# Designing a minibinder against a cupin

The target is a cupin from Alphaproteobacteria.

Target sequence: MSTKLDKKTSDLAAERKIASHKILLENDEMIVTHWVFKPGEQTGWHLHEMDYMPIQLSEGKLMFEFPDGSTNEIDYVPRTASIIKAPLEHNAINTSNMDVIALEIEFKK

Starting binder: NNIFFDLKLLKRLIKGIADYVEKDTSDETLKEKGRKMSEEFTKFVKYPGGYDEKSGTIDLDEASSEVRKIFAEIIDLIIDILEALYEEFEKNN

Backbone model:
């Protein structure tokens, strides 16, 4: 039981590494980024100012944290795509025991 | 909502990828995938089922099974190309 959510969650947050990411393609229309989250890695808190398409490439789980303190955990199903409209501020953390792999396509204005 | 896809955004993605592989790769298999992707998208927008032309979005839950299959094929081609670009990136770094 974590009656000290601040302590255990804070320890994990303080130790979390930023997931590996690489821009594969960028042009006037879009930025395509490839992400690999090792277990426990995160994006870090960030604001999406562009509409974007996440594409799930692996199994595993990502937990999203939002500014209002809410969370949403998504089970990754390979080859699943969605479109998310800006603005959105969040952090994403790999809460599974395996690497989570995603593509992120951001659409420039 | 997350099941409504903006086809204008998808079209921009498809064109951007197809143009990139035509101009910036020497891999003929990737070029063919890019052309196939563009061809499948043309079929998709002609028979959109669930498509709202004014907003440019499609509700995949209301689309026919044929439309959903074409959409899945387009997504598969996008993924195949982008994963191949990642593998080339890793090979060169």
């Amino acid at each position: 039981m974590s009656t000290k959510l601040d302590k255990k969650t804070s320890d994990l947050a303080a130790e979390r590494k930023i997931a590996s990411h690489k821009i594969l393609l960028e042009n006037d229309e879009m930025i395509v980024t490839h992400w690999v989250f090792k277990p426990g890695e995160q994006t870090g808190w960030h604001l999406h100012e562009m509409d974007y398409m996440p594409i799930q490439l692996s199994e595993g789980k990502l937990m999203f944290e939002f500014p209002d303190g809410s969370t949403n955990e998504i089970d990754y199903v390979p080859r699943t795509a969605s479109i998310i409209k800006a603005p959105l501020e969040h952090n994403a953390i790999n809460t599974s025991n395996m690497d989570v792999i995603a593509l992120e396509i951001e659409f420039k204005k | 909502n997350n099941i409504f896809f903006d086809l204008k955004l998808l079209k921009r993605l498809i064109k951007g990828i197809a143009d990139y592989v035509e101009k910036d790769t020497s891999d003929e298999t990737l070029k063919e995938k890019g052309r196939k992707m563009s061809e499948e998208f043309t079929k998709f927008v002609k028979y959109p089922g669930g498509y709202d032309e004014k907003s440019g979005t499609i509700d995949l839950d209301e689309a026919s099974s044929e439309v959903r299959k074409i959409f899945a094929e387009i997504i598969d081609l996008i993924i195949d190309i982008l994963e191949a670009l990642y593998e080339e990136f890793e090979k060169n770094n």

All structures and binding outcomes here are computed predictions, unconfirmed by measurement.

## The binder's third and first helices

Are Asp76Asn, Ile78Met, Glu83Met and Glu90Arg a help or a hindrance to the starting binder? A large hindrance, predictions say, so the start remains the baseline. Asn76 keeps a hydrogen bond to target Arg79 but loses the salt bridge, and Arg90 gives up the bridge to target Lys22. These lost charge pairs probably matter. Met83 shifts from target Leu57 to His34, while Met78 stays peripheral.

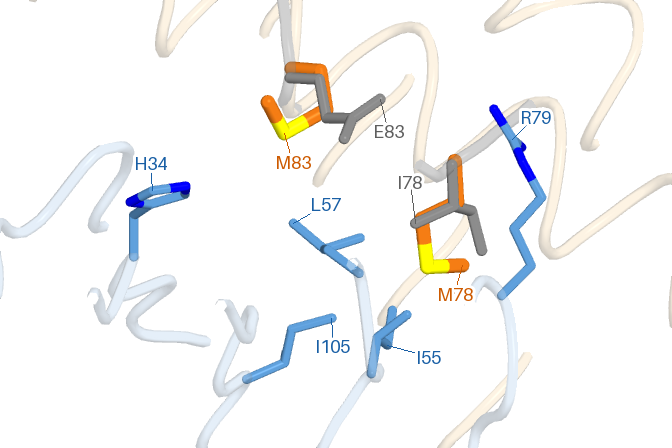
Glu83Met and Ile78Met near target His34, Ile55 and Leu57, with old side chains gray, new ones orange and target residues blue. These views use one predicted model apiece and draw its polar contacts as dashes; the text follows the consensus of the predictions, so the two can differ.

Suppose Asp6Asn and Leu9Lys enter the binder: what happens? Little change is predicted, and the baseline stays. Asn6 loses the salt bridge to target Lys85, while Lys9 forms one with target Asp51 and still lies against Ile83 and Phe107. One charge pair may offset the other.

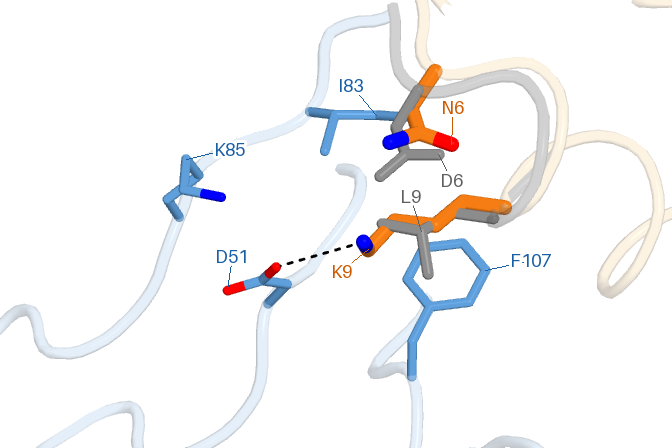
Leu9Lys and Asp6Asn near target Asp51, Ile83, Lys85 and Phe107.

With Leu13Ala and Ile17Leu, is binding tightened or loosened? Tightened, in the model, and this candidate becomes the baseline. Ala13 keeps target Phe107 but releases Met30, Met53 and Ile105, while Leu17, a turn along the first helix, settles against target Met30. Binder Leu9 adds contacts with target Asp51 and Lys85. The helix may seat better, though neither change can be credited alone.

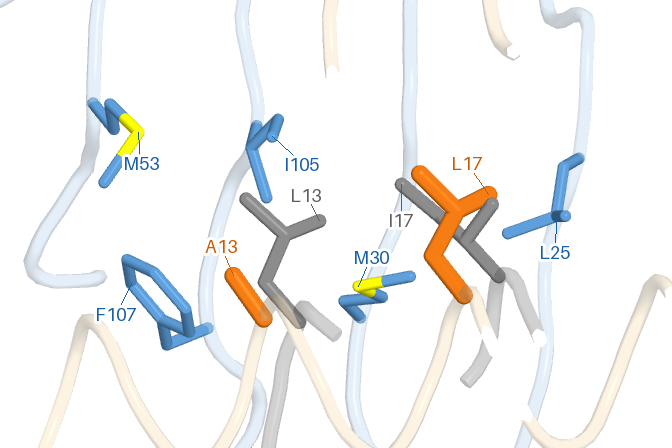
Leu13Ala and Ile17Leu near target Met30, Met53, Ile105 and Phe107.

Asp6Gln with Arg12Glu: good idea or bad? Bad, as predicted binding drops sharply. Gln6 cannot form the salt bridge to target Lys85. Binder Arg12 pairs with target Glu29, rests on Phe107 and hydrogen-bonds to the backbone of Glu29 and Lys108. Glutamate loses all this and may repel target Glu29.

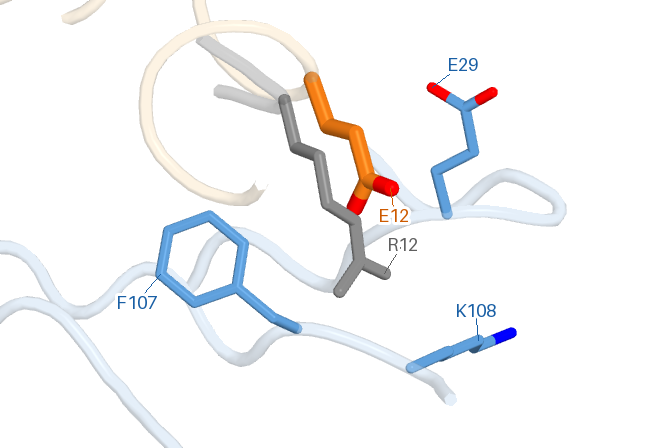
Arg12Glu near target Glu29, Phe107 and Lys108.

## Across the target's strands

What is your verdict on Leu10Thr with Leu82Phe? A predicted hindrance. Binder position 10 only grazes the target either way. In the third helix, Phe82 keeps target Val32 and Leu103 and adds Leu24 and Leu25, but backbone hydrogen bonds from binder Gly16 to target Asn27 and from binder Asp76 to target Arg79 disappear. The larger ring may nudge the helices out of place.

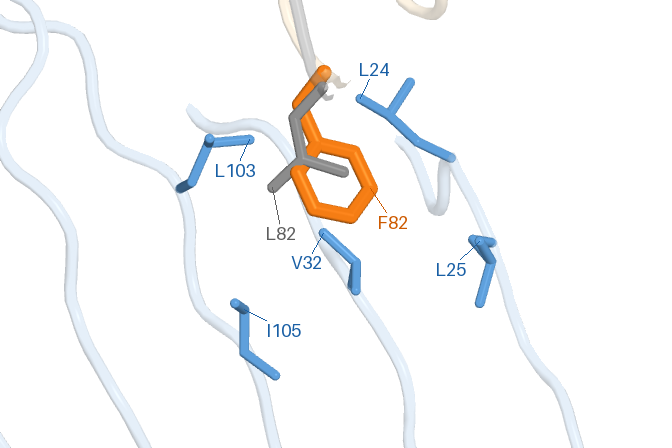
Leu82Phe near target Leu24, Leu25, Val32 and Leu103.

Suppose the binder takes Ile3Lys, Thr57Glu, Ile79Val and Phe89Ile: how does binding respond? It is predicted to improve, and all four join the baseline. Glu57, on the binder's second strand, gains a salt bridge to target Lys85, a plausible contributor. Val79 trades target Ile55 for Leu57 while keeping Arg79, and Ile89 keeps target Leu24 but leaves Lys22, which binder Tyr86 now meets. Lys3, in a binder loop, makes no lasting contact.

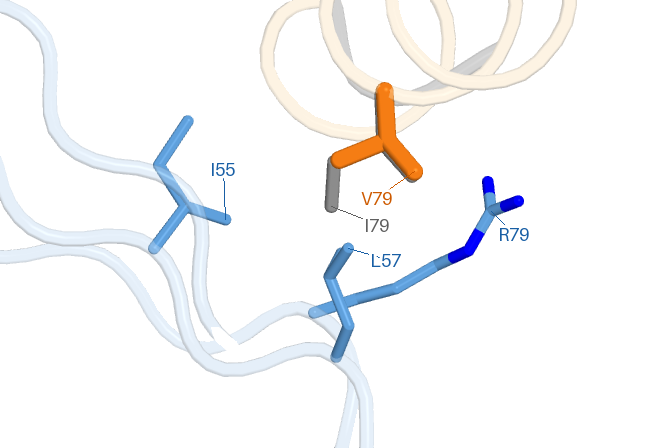
Ile79Val near target Ile55, Leu57 and Arg79.

Do Leu9Asn and Leu82Ile tighten or loosen binding? They loosen it, by the look of the model. Asn9 hydrogen-bonds to target Asp51 but leaves Ile83 and Lys85, and binder Asp6 now sits near the like-charged target Asp51. Ile82, which branches closer to its backbone, loses target Leu24. Poorer packing at either site could explain the decline.

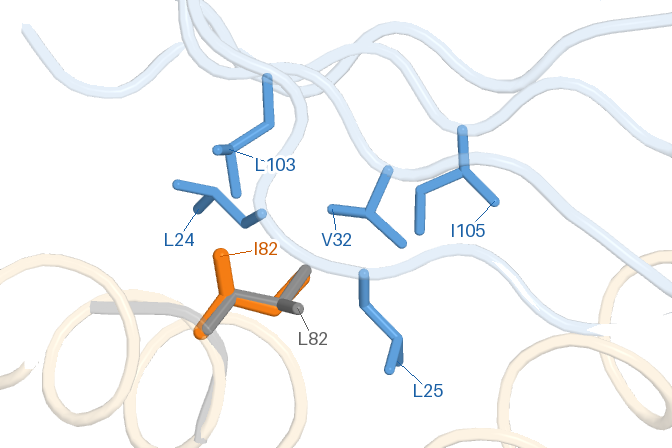
Leu82Ile near target Leu24, Val32 and Leu103.

How about Asp6Trp, Arg12His, Tyr20Leu and Glu90Ser? A bad idea, with a steep fall in computed binding. Salt bridges from binder positions 6, 12 and 90 vanish, and Leu20 loses target Leu25. Trp6 lands on target Met53 and Ile83, perhaps displacing binder Phe5, which loses most of its packing.

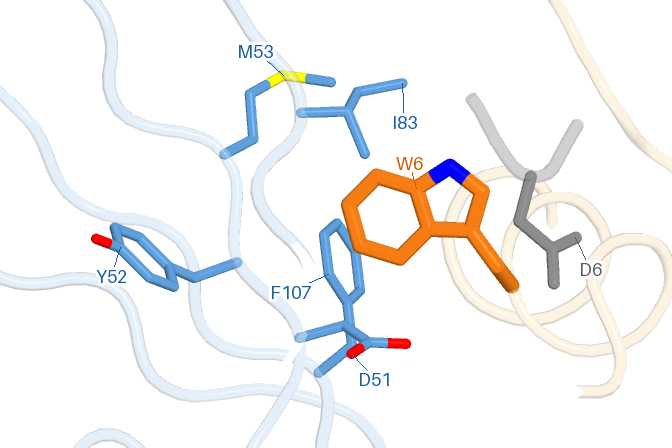
Asp6Trp near target Met53 and Ile83, with the old binder laid onto the new pose.

Do Leu10Lys, Arg12Met, Asp76Gln and Tyr86Leu help or hinder? They greatly hinder predicted binding. Met12 and Gln76 still touch the target but lack the charges to pair with its Glu29 and Arg79, a likely cost. Leu86 loses target Lys22, and Lys10 moves onto target Met53 and Ile83 as binder Phe5 leaves them.

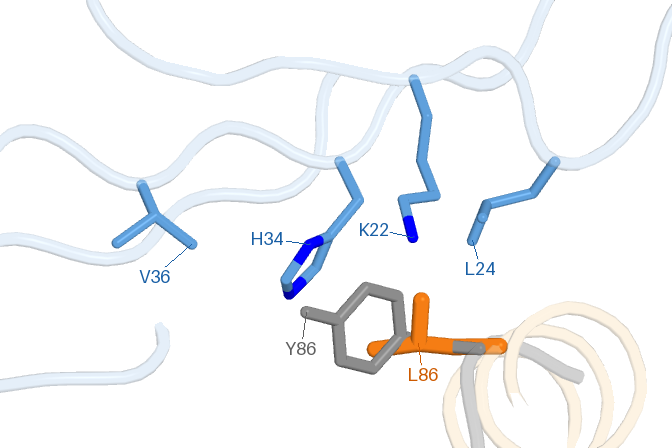
Tyr86Leu near target Lys22, Leu24 and His34.

What if the binder carries Asn2Ser, Phe5Leu, Ile78Ala and Tyr86Phe? Little change is expected, so the baseline stands. Ser2 leaves target Ser82, Leu5 keeps only target Ile83, and Ala78 sheds marginal contacts. Phe86 retains target Leu24 and His34 but not Lys22. Binder Phe71 covers the vacated target Met53 and Ala81, which may compensate.

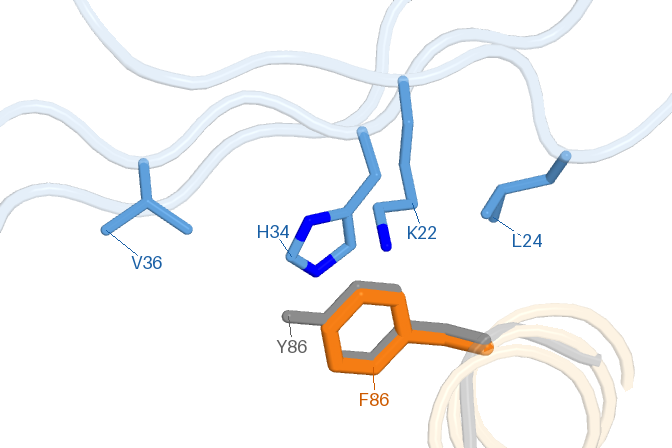
Tyr86Phe near target Lys22, Leu24 and His34.

With Leu9Asn and Tyr86Lys, is the grip tighter or looser? Looser, the model suggests. Asn9 again hydrogen-bonds to target Asp51 and leaves Lys85. Lys86 still touches target Leu24 and His34, but its charge may repel target Lys22, whose salt bridge with binder Glu90 disappears.

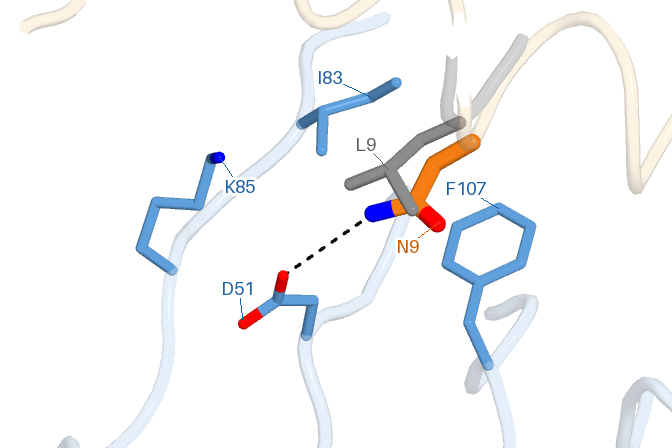
Leu9Asn near target Asp51, Ile83, Lys85 and Phe107.

Arg12His, Gly16Val, Leu82Arg and Ile89Val: good idea or bad? Bad, for modelled binding falls a long way. His12 loses the salt bridge to target Glu29, and Val16 exchanges the hydrogen bond to target Asn27 for packing against Glu29 and Met30. Arg82 puts a charge into a largely hydrophobic patch, probably at a cost, while binder Asp80 and Glu83 lose their bridges to target Arg79. Val89 adds contact with target Lys22 without rescuing the candidate.

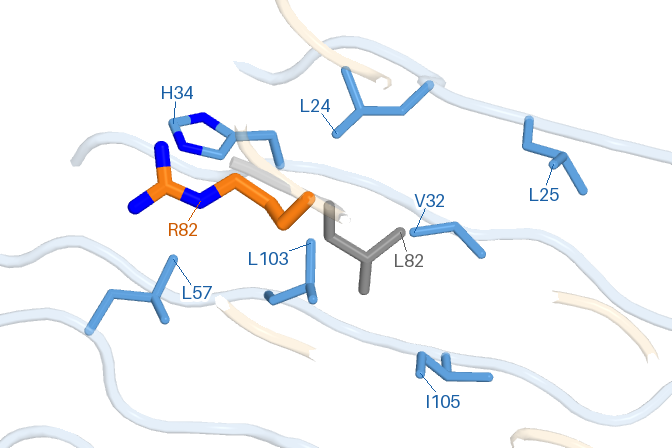
Leu82Arg near target Leu24, His34, Leu57 and Leu103.

## Around the target's charged residues

Would you call Asp80Glu with Tyr86Phe a help or a hindrance? Neither, by prediction, and the baseline stays. Phe86 again keeps target Leu24 and His34, suggesting that tyrosine's hydroxyl is dispensable. Binder positions 80 and 83 lose their salt bridges to target Arg79, perhaps tolerably because binder Asp76 keeps its own.

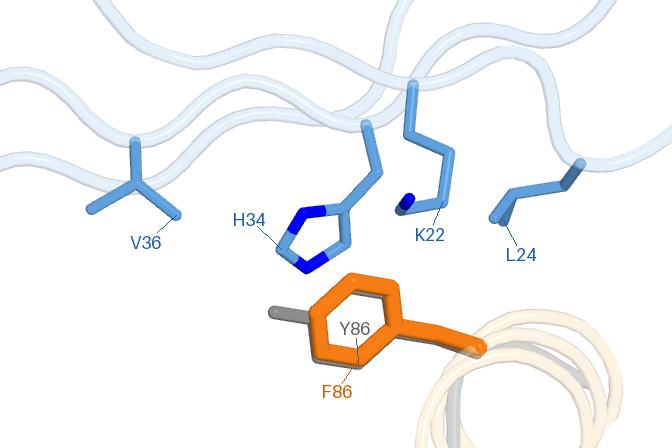
Tyr86Phe beside target Lys22, Leu24, His34 and Val36.

Suppose Asp6Ser, Arg12Lys, Tyr86Lys and Lys91Arg are introduced: what follows? Binding is predicted to weaken. Binder Lys12 preserves arginine's contacts, and position 91 stays off the target. Likelier causes are Ser6, which loses the bridge to target Lys85, and Lys86, which loses contact with target Lys22.

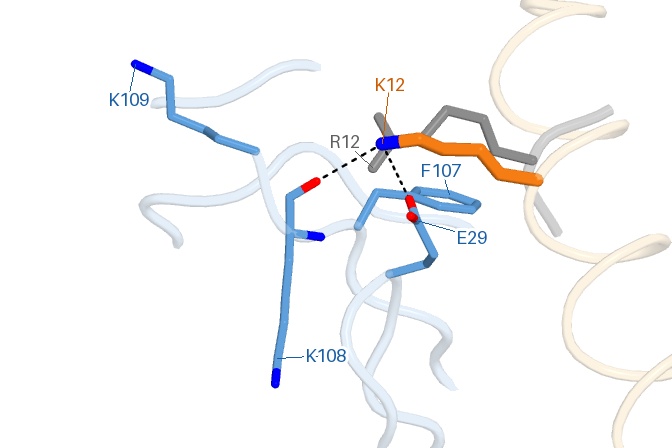
Arg12Lys near target Glu29, Phe107 and Lys108.

With Leu9Asp and Asp76Tyr, is binding tightened or loosened? Loosened, as computed. Asp9 gains a salt bridge to target Lys85, but both it and binder Asp6 sit near target Asp51, where repulsion is likely. Tyr76 lies against target Arg79 without pairing with its charge.

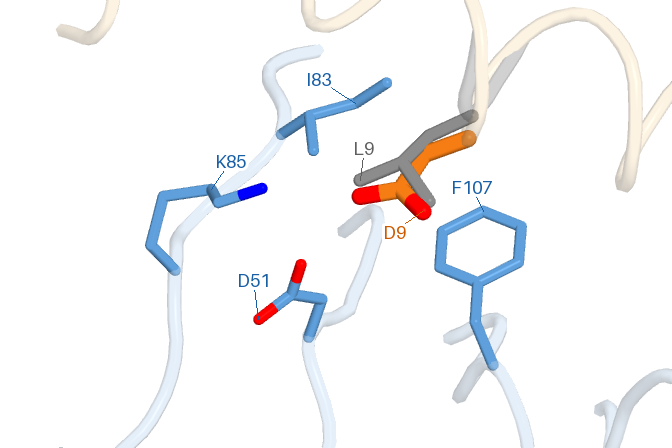
Leu9Asp near target Asp51, Ile83, Lys85 and Phe107.

Is Leu9Arg with Tyr20His a good idea? No, predicted binding drops. Arg9 forms a salt bridge with target Asp51 but leaves Lys85, His20 still rests on target Leu25, and binder Tyr86 loses target Lys22. Since lysine at binder position 9 makes similar contacts in a neutral candidate, the contacts do not clearly explain this result.

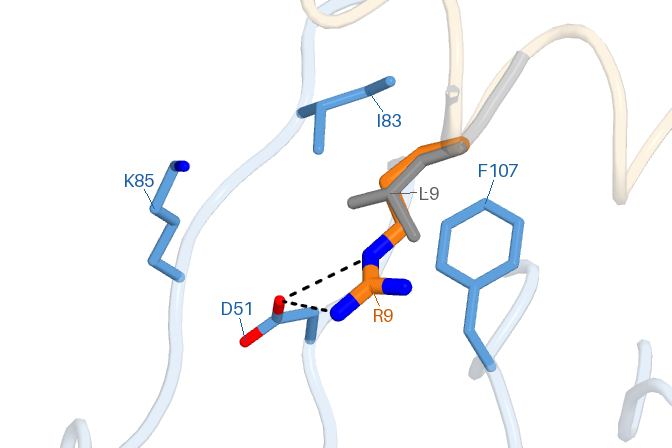
Leu9Arg near target Asp51, Ile83, Lys85 and Phe107.

## The whole interface

The best design carries Ile3Lys, Leu13Ala, Ile17Leu, Thr57Glu, Ile79Val and Phe89Ile. It is predicted to bind far better than the start, with a confidently modelled interface.

Final binder: NNKFFDLKLLKRAIKGLADYVEKDTSDETLKEKGRKMSEEFTKFVKYPGGYDEKSGEIDLDEASSEVRKIFAEIIDLIVDILEALYEEIEKNN

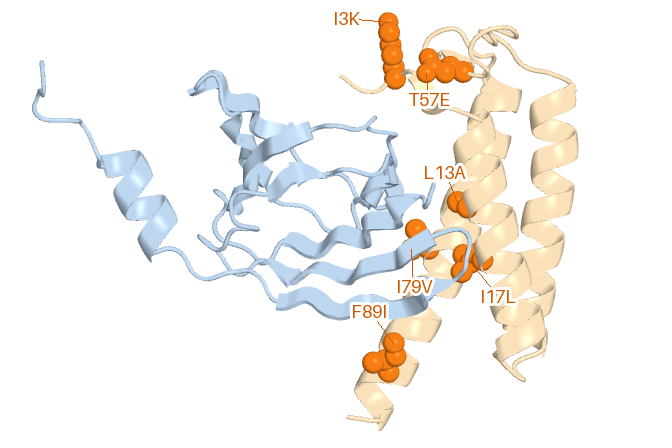
The final complex, with the target pale blue, the binder pale orange and side chains that differ from the start as orange spheres.

The predictions favor hydrophobic packing supported by matched charges. For the charges, that means binder Arg12 facing target Glu29, binder Asp6 and Glu57 facing target Lys85, binder Asp76 facing target Arg79, and binder Glu90 facing target Lys22. The bridges from binder positions 80 and 83 seem more expendable.

For packing, they favor a binder phenylalanine over target Met53 and Ala81, binder Leu9 against target Ile83 and Phe107, and binder Leu82 among target Leu24, Val32 and Leu103. The binder also fares best with Tyr20, an aromatic ring at 86, Ala13 paired with Leu17, and Gly16 beside target Asn27.

They disfavor removing several salt bridges together, losing the positive charge at binder position 12, asparagine or aspartate at 9, lysine at 86, and bulkier, differently branched or charged side chains at 82. Because every candidate combines changes, these preferences for single positions remain inferences.